# Mutating an antibody Fv against a nucleotidyltransferase domain-containing protein

The target was a bacterial nucleotidyltransferase domain-containing protein.

Target sequence (residues cited without a prefix): MILKNLDPELINEIVQRLVNALKPEKIYLFGSHAYGQPNDDSDVDLLIVVEDTDIPNRKKADDGYHALSGLLLPAEIKVVKQAEFDKRSKWLNSIERVVSEKGKTLYVRYG

Starting Fv (heavy chain HC and light chain LC, each numbered sequentially): VH: QVQLVQSGAEVKKPGSSVKVSCKASGYTFKYFDMNWVRQAPGQGLEWMGRVITFVLDTDYAEKFKKRVTITADKSTSTAYMELSSLRSEDTAVYYCARLNFYYLAFDYWGQGTLVTVSS VL: EIVLTQSPDFQSVTPKEKVTITCSANSAVEELYWYQQKPDQSPKLWVHGTSTLESGVPSRFSGSGSGTDFTLTINSLEAEDAATYYCHHNDDYPVTFGGGTKVEIK

The predicted pose of the binder on its target:
């Protein structure tokens, strides 16, 4: 299935699945779906901020991809811990900075 | 087309409880959190809490935490808000509202349920 | 808790005149939302993402602002614009609304 525009059903399902799997602090949408001109081949680019833990970011990202299994979705997931996000968003050449400045917030944790 | 249809108006005595229903249609119920917002006569909007319909977990505003219970039934696509130990100050219109994560806003609202608390 | 303070509480405005509604937050918010409510009706999402008009909202409306200070403007008031307008945020919980601004036709 080719995704042309973000369907409200799809984006809300993605958020619910990721929240349930990762218990994130924040989820950002970035890339062409947030501030570009998406096309049928555009990935849904997600940056997920999680609580600081000893679990490696790559392991959390794998859990995120697993949570989205069965969706016909070209998605890219990057997981970053809160402390890393706060630090790297100050760097001139980081994705965390781009996301903090131009990303679209899809989820904020209650609390 | 998205619809949120609430139960009818109620008149209650102080100290009793009320349970308001909100039946959703036109979308996949478990993908959108259901929120409850009230409005006292001539007053503004006040968020009470939500149910996370995907997992049926809840979050409540501190003001209501001891008196409110929000639930949902996935099989009927219906959310409920129960407020106990009613006082005259609880006289209000109670709304359900659907959260859309793309906007991070309440994009559809129920018609409202007037709850009147009087002796 | 993020507190949203709207101003003015009420304004009565001659048709075709400009209406300006302000919403101030006690701490910075990323995006602000506006709802329109007519008497005996549910609120309607009117502006999302600070400045994006919902489908069907006339172009005489505009939203602007950032940080702690936001505005909703009606450039030329029409009779059907008489309503109460609420600002809203979702930056943290509890989510809160401004106190409302009632707009009437003079």

All structures and outcomes here were computational predictions rather than measurements, and real binding may differ.

## Step 1: HC F to Y at position 101; LC N to M at position 90

HC F101, in CDR-H3, lay against N12, V15, Q16 and Y107, its backbone hydrogen-bonded to N12. LC N90 grazed V108. Predicted affinity showed no real departure from the starting design, which remained the template for further mutations. The tyrosine added L106 and the methionine brushed Y110, apparently too little to matter.

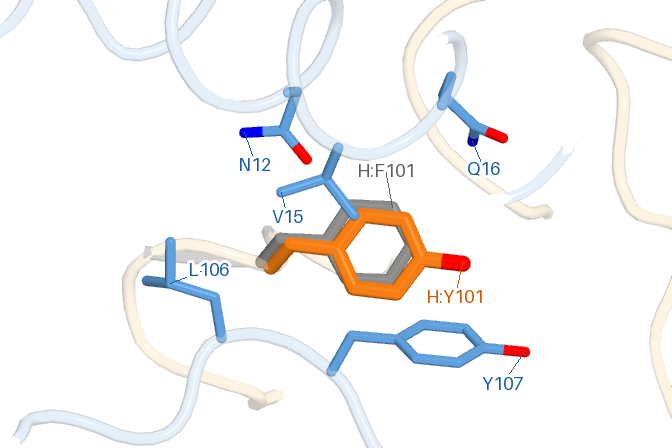
HC F to Y at position 101 near N12, V15, L106 and Y107, with the old side chain gray, the new orange and target residues blue. Each close-up shows one of several predicted models, with close polar atoms joined by dashes; a bond that most other predictions lack is treated as absent in the text.

## Step 2: HC F to P at position 32; LC Y to R at position 93

HC F32, in CDR-H1, rested on helix residues E9 and N12, and LC Y93, in CDR-L3, on R109 and Y110. Modelled binding was judged far worse than the template's. No reliable pose emerged, but proline may have distorted its loop, and arginine may have repelled R109.

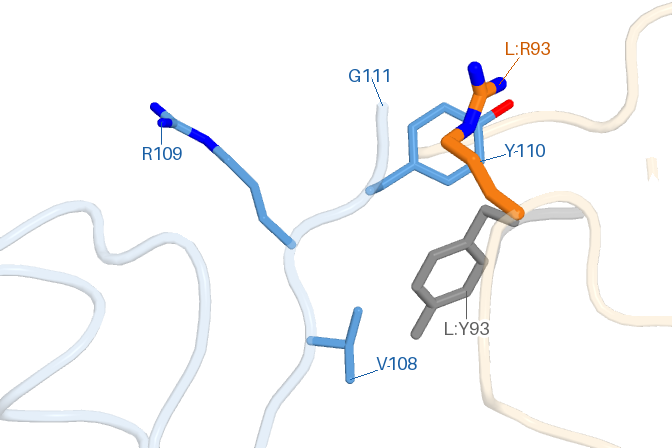
LC Y to R at position 93, overlaid on the template's pose beside R109 and Y110.

## Step 3: HC D to Y at position 33 and F to Y at position 101

HC D33 hydrogen-bonded to Q16, which HC F101 also touched. The variant behaved in prediction as a severely compromised binder and could not be placed with confidence. Since tyrosine at HC 101 had been tolerated, suspicion fell on replacing the small, polar aspartate with a bulky ring.

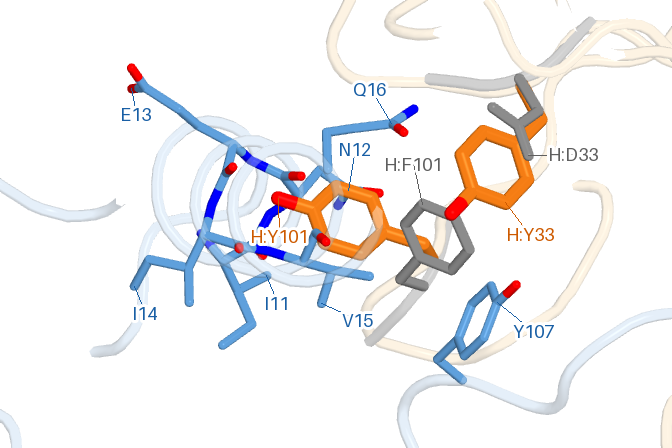
HC D to Y at position 33 and F to Y at position 101, overlaid on the template's pose near N12, V15 and Q16.

## Step 4: HC Y to F at position 31 and F to H at position 101

HC Y31 contacted N12 and hydrogen-bonded to E13 and, through its backbone, Q16. HC F101 sat between that helix and Y107. With these mutations the Fv was expected to bind more tightly, and it became the template.

HC F31 traded the E13 bond for packing against E9. HC H101 gave up Q16 and Y107 but hydrogen-bonded to the L106 backbone, while neighbouring HC Y102 gained L6 and L29. Pairing a polar ring with the strand's backbone plausibly helped, although neither mutation was tested alone.

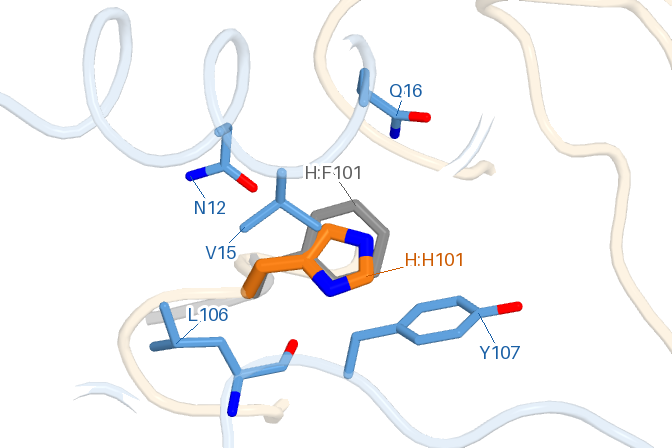
HC F to H at position 101 among N12, V15 and L106.

## Step 5: HC L to A at position 104; LC D to G at position 91

HC L104 leaned on strand residue T105, and LC D91 skimmed V108. The variant likely ranked far below the template as a binder. Alanine hardly reached T105, and the salt bridge from LC E30 to K26 disappeared, suggesting that bulk at HC 104 helped seat this side of the interface.

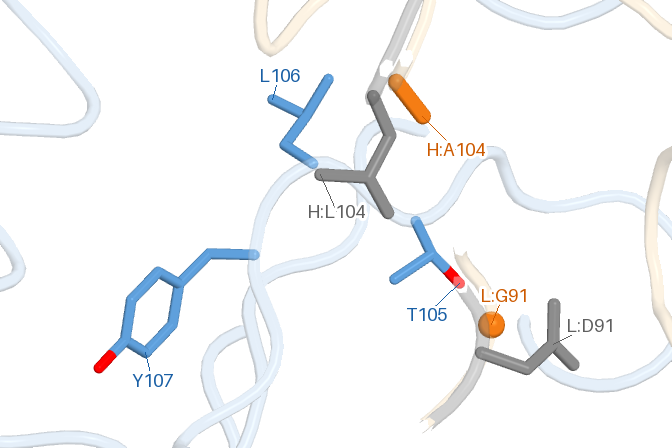
HC L to A at position 104 and LC D to G at position 91, with T105, L106 and Y107.

## Step 6: HC F to S at position 32, R to V at position 50 and Y to V at position 102; LC Y to W at position 93

HC F32 covered P8, E9 and N12, and HC Y102 touched L6, I11, L29 and K104. LC Y93 lay on R109 and Y110, the latter just within reach of HC R50. Predicted affinity fell steeply. With no trustworthy pose, lost aromatic packing was only one possible cause.

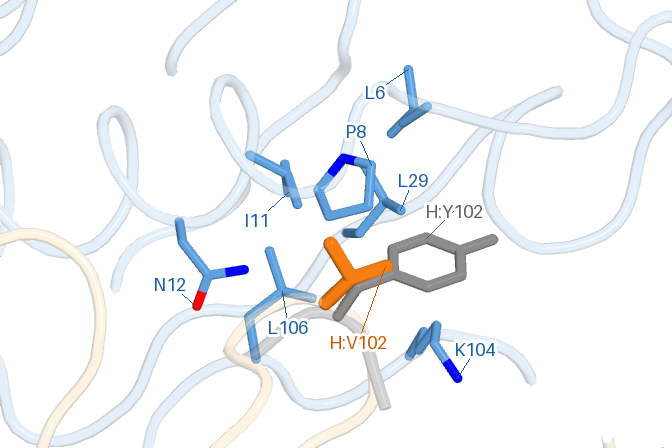
HC Y to V at position 102, overlaid on the template's pose near L6, I11, L29 and K104.

## Step 7: HC F to T at position 54; LC Y to L at position 93

HC F54, in CDR-H2, spanned Q16, R17 and N20, while LC Y93 met R109 and Y110. Computed affinity showed a large decline from the template. Threonine kept only Q16, leucine kept only Y110, and framework residue HC W47 lost Y110. New hydrogen bonds elsewhere seemingly could not replace the two broad rings.

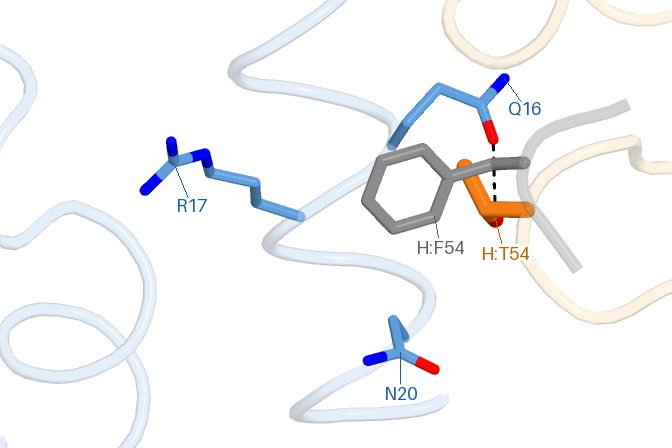
HC F to T at position 54 beside Q16, R17 and N20.

## Step 8: HC F to K at position 31 and Y to L at position 102

HC F31 lay along E9, N12 and E13, and HC Y102 linked the hydrophobic patch around I11 with K104. Predicted binding was judged far worse. Lysine formed salt bridges with E9 and E13 but lost N12 and the backbone bond to Q16. Leucine touched L6, P8 and I11, releasing L29 and K104. Charge pairs pay a desolvation cost and may have been a poor substitute for the ring at HC 31.

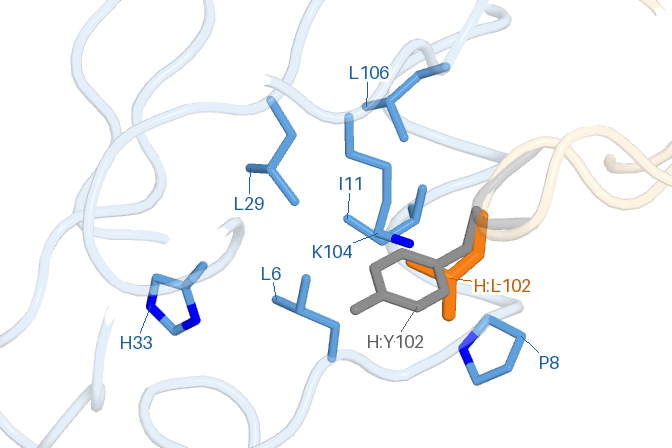
HC Y to L at position 102 near L6, P8, I11 and K104.

## Step 9: HC F to V at position 32 and Y to I at position 103

HC F32 sat over P8, E9 and N12, whereas HC Y103 only grazed K104. The variant was modelled as a much weaker binder, without a dependable pose. Valine was perhaps too short to cover the helix, though HC Y103 could also have supported its own loop.

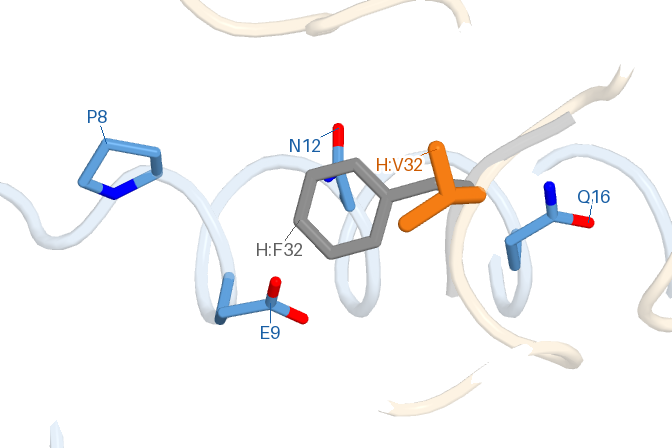
HC F to V at position 32 with P8, E9 and N12.

## Step 10: HC F to Q at position 54 and H to K at position 101

HC F54 covered Q16, R17 and N20, and HC H101 bridged N12 and V15 to the L106 backbone. The Fv was expected to bind far less tightly. Its placement was too uncertain to read contacts, but flexible polar chains may have fitted poorly where flat rings had sat.

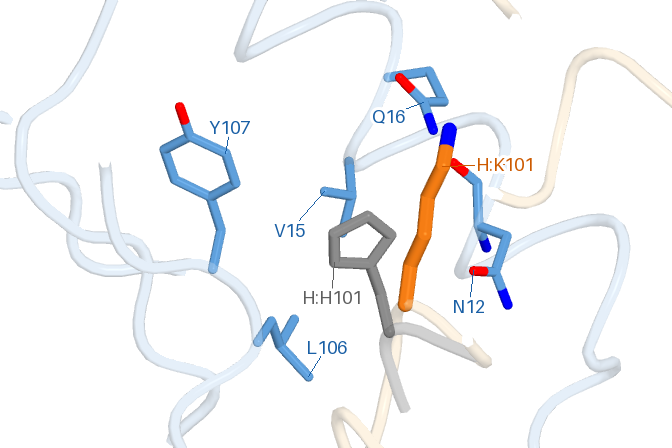
HC H to K at position 101, overlaid on the template's pose near N12, V15 and L106.

## Step 11: HC Y to L at position 102; LC E to K at position 30

HC Y102 contacted L6, I11, L29 and K104. LC E30, in CDR-L1, paired with K26 and hydrogen-bonded to T105. The variant likely ranked above the template as a binder, and replaced it.

Leucine nestled among the nonpolar L3, L6, P8 and I11, and HC Y103 gained L3. Lysine bonded to the backbone of S100 and G103, where a helix end would offer free carbonyls. The same leucine had appeared in step 8, so its partner mutation apparently made the difference.

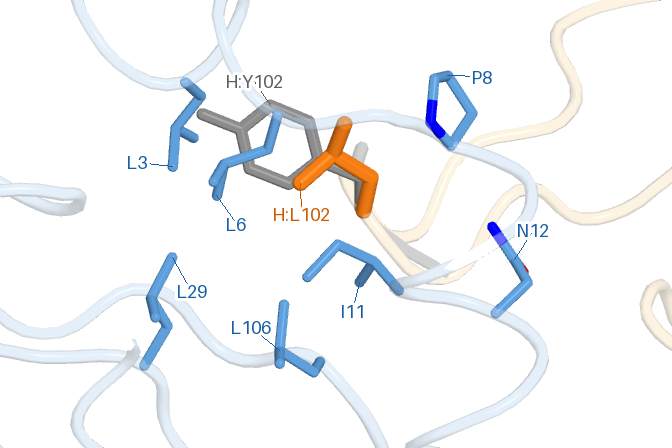
HC Y to L at position 102 among L3, L6, P8 and I11.

## Step 12: HC F to Y at position 54; LC Y to F at position 93

HC F54 still touched Q16, R17 and N20, and LC Y93 touched R109 and Y110. Predicted affinity was roughly preserved, and the template stayed. Each new ring lost its arginine contact but kept the rest, suggesting that aromatic bulk mattered more than a hydroxyl.

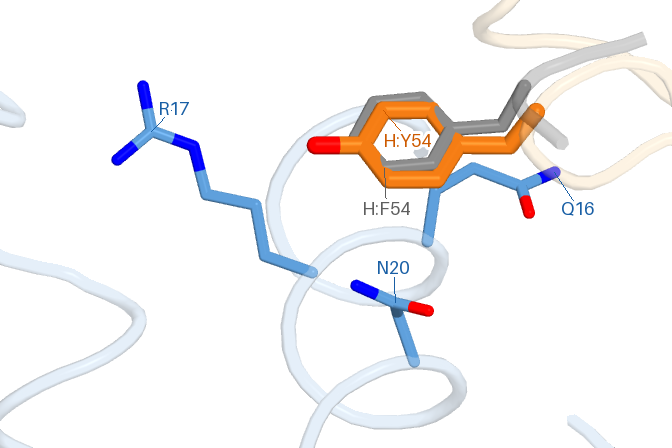
HC F to Y at position 54 beside Q16, R17 and N20.

## Step 13: HC F to Y at position 31 and L to I at position 104; LC G to R at position 49 and Y to V at position 93

HC F31 contacted E9, N12 and E13, and HC L104 met T105. LC G49 brushed K104, while LC Y93 covered R109 and Y110. Computed affinity declined from the template.

HC Y31 swapped E9 packing for the E13 bond, isoleucine added Y107, and arginine engaged K104 and the T105 backbone. However, valine lost R109, HC Y60 its bond to Y110, and HC Y103 its hold on L3. The contacts did not single out a cause.

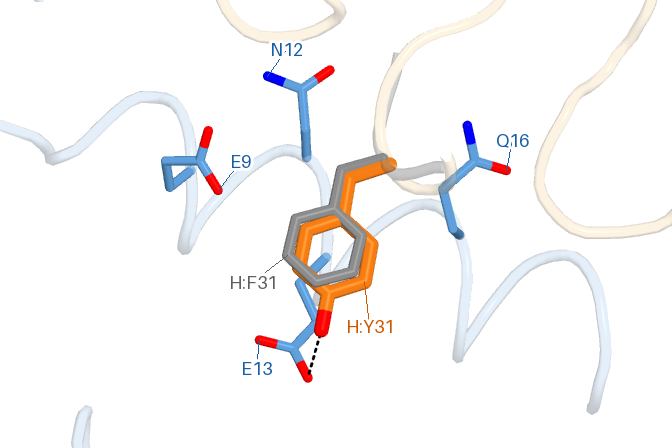
HC F to Y at position 31 with E9, N12, E13 and Q16.

## Step 14: HC H to Q at position 101; LC D to L at position 92

HC H101 touched N12 and V15 and bonded to the L106 backbone, while LC D92 scarcely reached V108. Modelled binding was judged worse. Glutamine kept the helix contacts but missed the L106 bond, the likeliest explanation given that leucine remained peripheral.

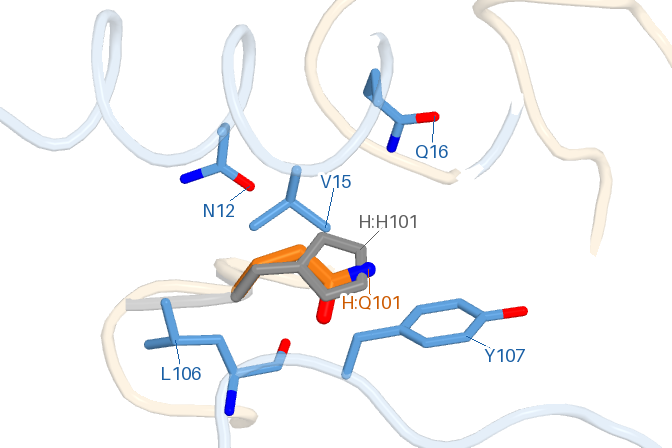
HC H to Q at position 101 near N12, V15 and L106.

## Step 15: HC L to F at position 104; LC D to G at position 91, D to E at position 92 and V to P at position 95

HC L104 touched only T105, LC D91 and LC D92 skimmed V108, and LC V95 made no lasting contact. The variant behaved as an improved binder in prediction and became the template.

Phenylalanine stretched along the strand from T105 to V108, and proline met Y110, while LC G91 and LC E92 stayed marginal. HC R50 engaged Y110 and the V108 backbone, and HC H101 bonded to Q16. Broader strand coverage probably helped offset lost contacts with S100 and R109, though no mutation was isolated.

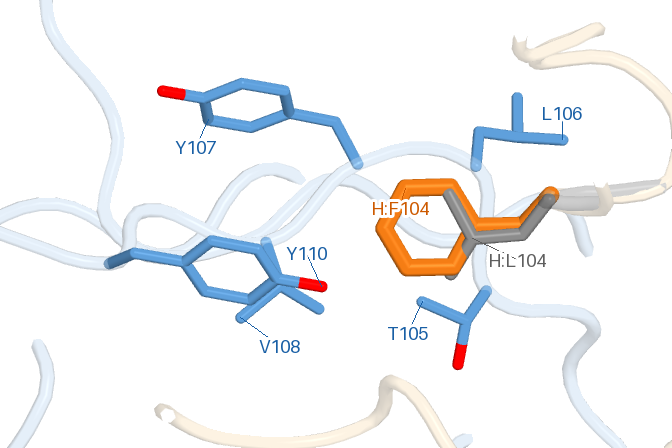
HC L to F at position 104 along T105, L106, Y107 and V108.

## Step 16: HC F to S at position 32 and F to Q at position 104

HC F32 rested on E9 and N12, and HC F104 on T105 through V108. Predicted affinity dropped sharply. Serine hydrogen-bonded to N12 and glutamine to the L106 backbone, but glutamine lost Y107 and V108, and HC T28 lost its bonds to E9. Polar contacts again seemed unable to replace aromatic packing.

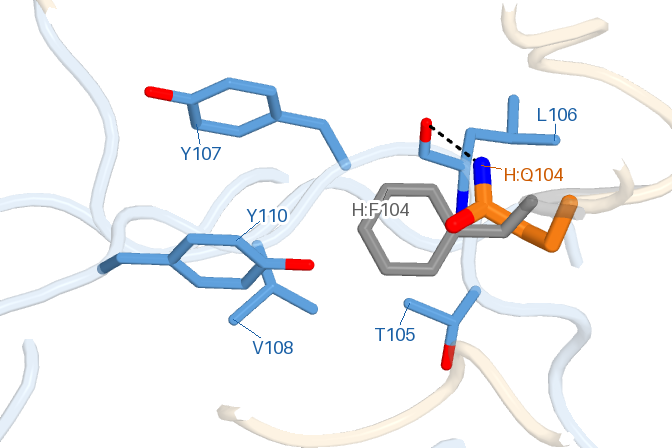
HC F to Q at position 104 along T105, L106, Y107 and V108.

## The final design

The best design came from step 15, retained the mutations of steps 4 and 11, and was predicted to bind far better than the start, with a confidently modelled interface.

Final sequence: VH: QVQLVQSGAEVKKPGSSVKVSCKASGYTFKFFDMNWVRQAPGQGLEWMGRVITFVLDTDYAEKFKKRVTITADKSTSTAYMELSSLRSEDTAVYYCARLNHLYFAFDYWGQGTLVTVSS VL: EIVLTQSPDFQSVTPKEKVTITCSANSAVKELYWYQQKPDQSPKLWVHGTSTLESGVPSRFSGSGSGTDFTLTINSLEAEDAATYYCHHNGEYPPTFGGGTKVEIK

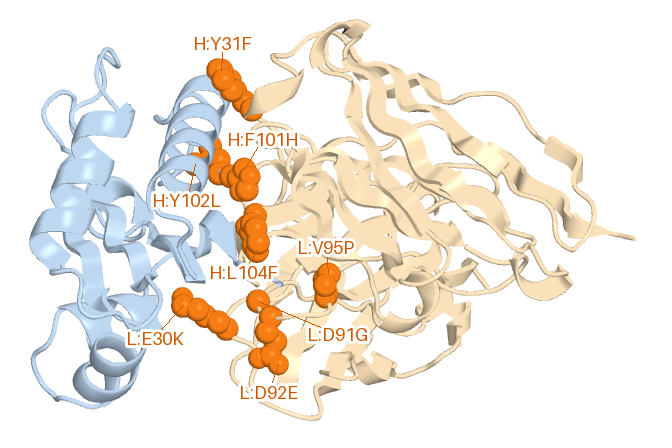
The final complex, with the target pale blue, the binder pale orange and side chains differing from the start as orange spheres.

## What the predictions favored

Along the helix from P8 to N20, the predictions favored aromatic rings at HC 31, 32 and 54, supported by hydrogen bonds from HC T28, HC D33 and HC N100. In CDR-H3 they favored histidine at 101 to link helix and strand, leucine at 102 for the nonpolar patch around I11 (when paired with LC K30 near G103), and phenylalanine at 104 to cover the strand. Y110 was best surrounded by an aromatic at LC 93, together with LC P95, HC W47 and HC R50.

They disfavored small or flexible polar replacements for the interface rings, even when new salt bridges or hydrogen bonds formed, and probably bulk at HC 33. Every variant lacking HC F32 fared far worse. Because mutations always came in groups, each single-position preference remained an inference.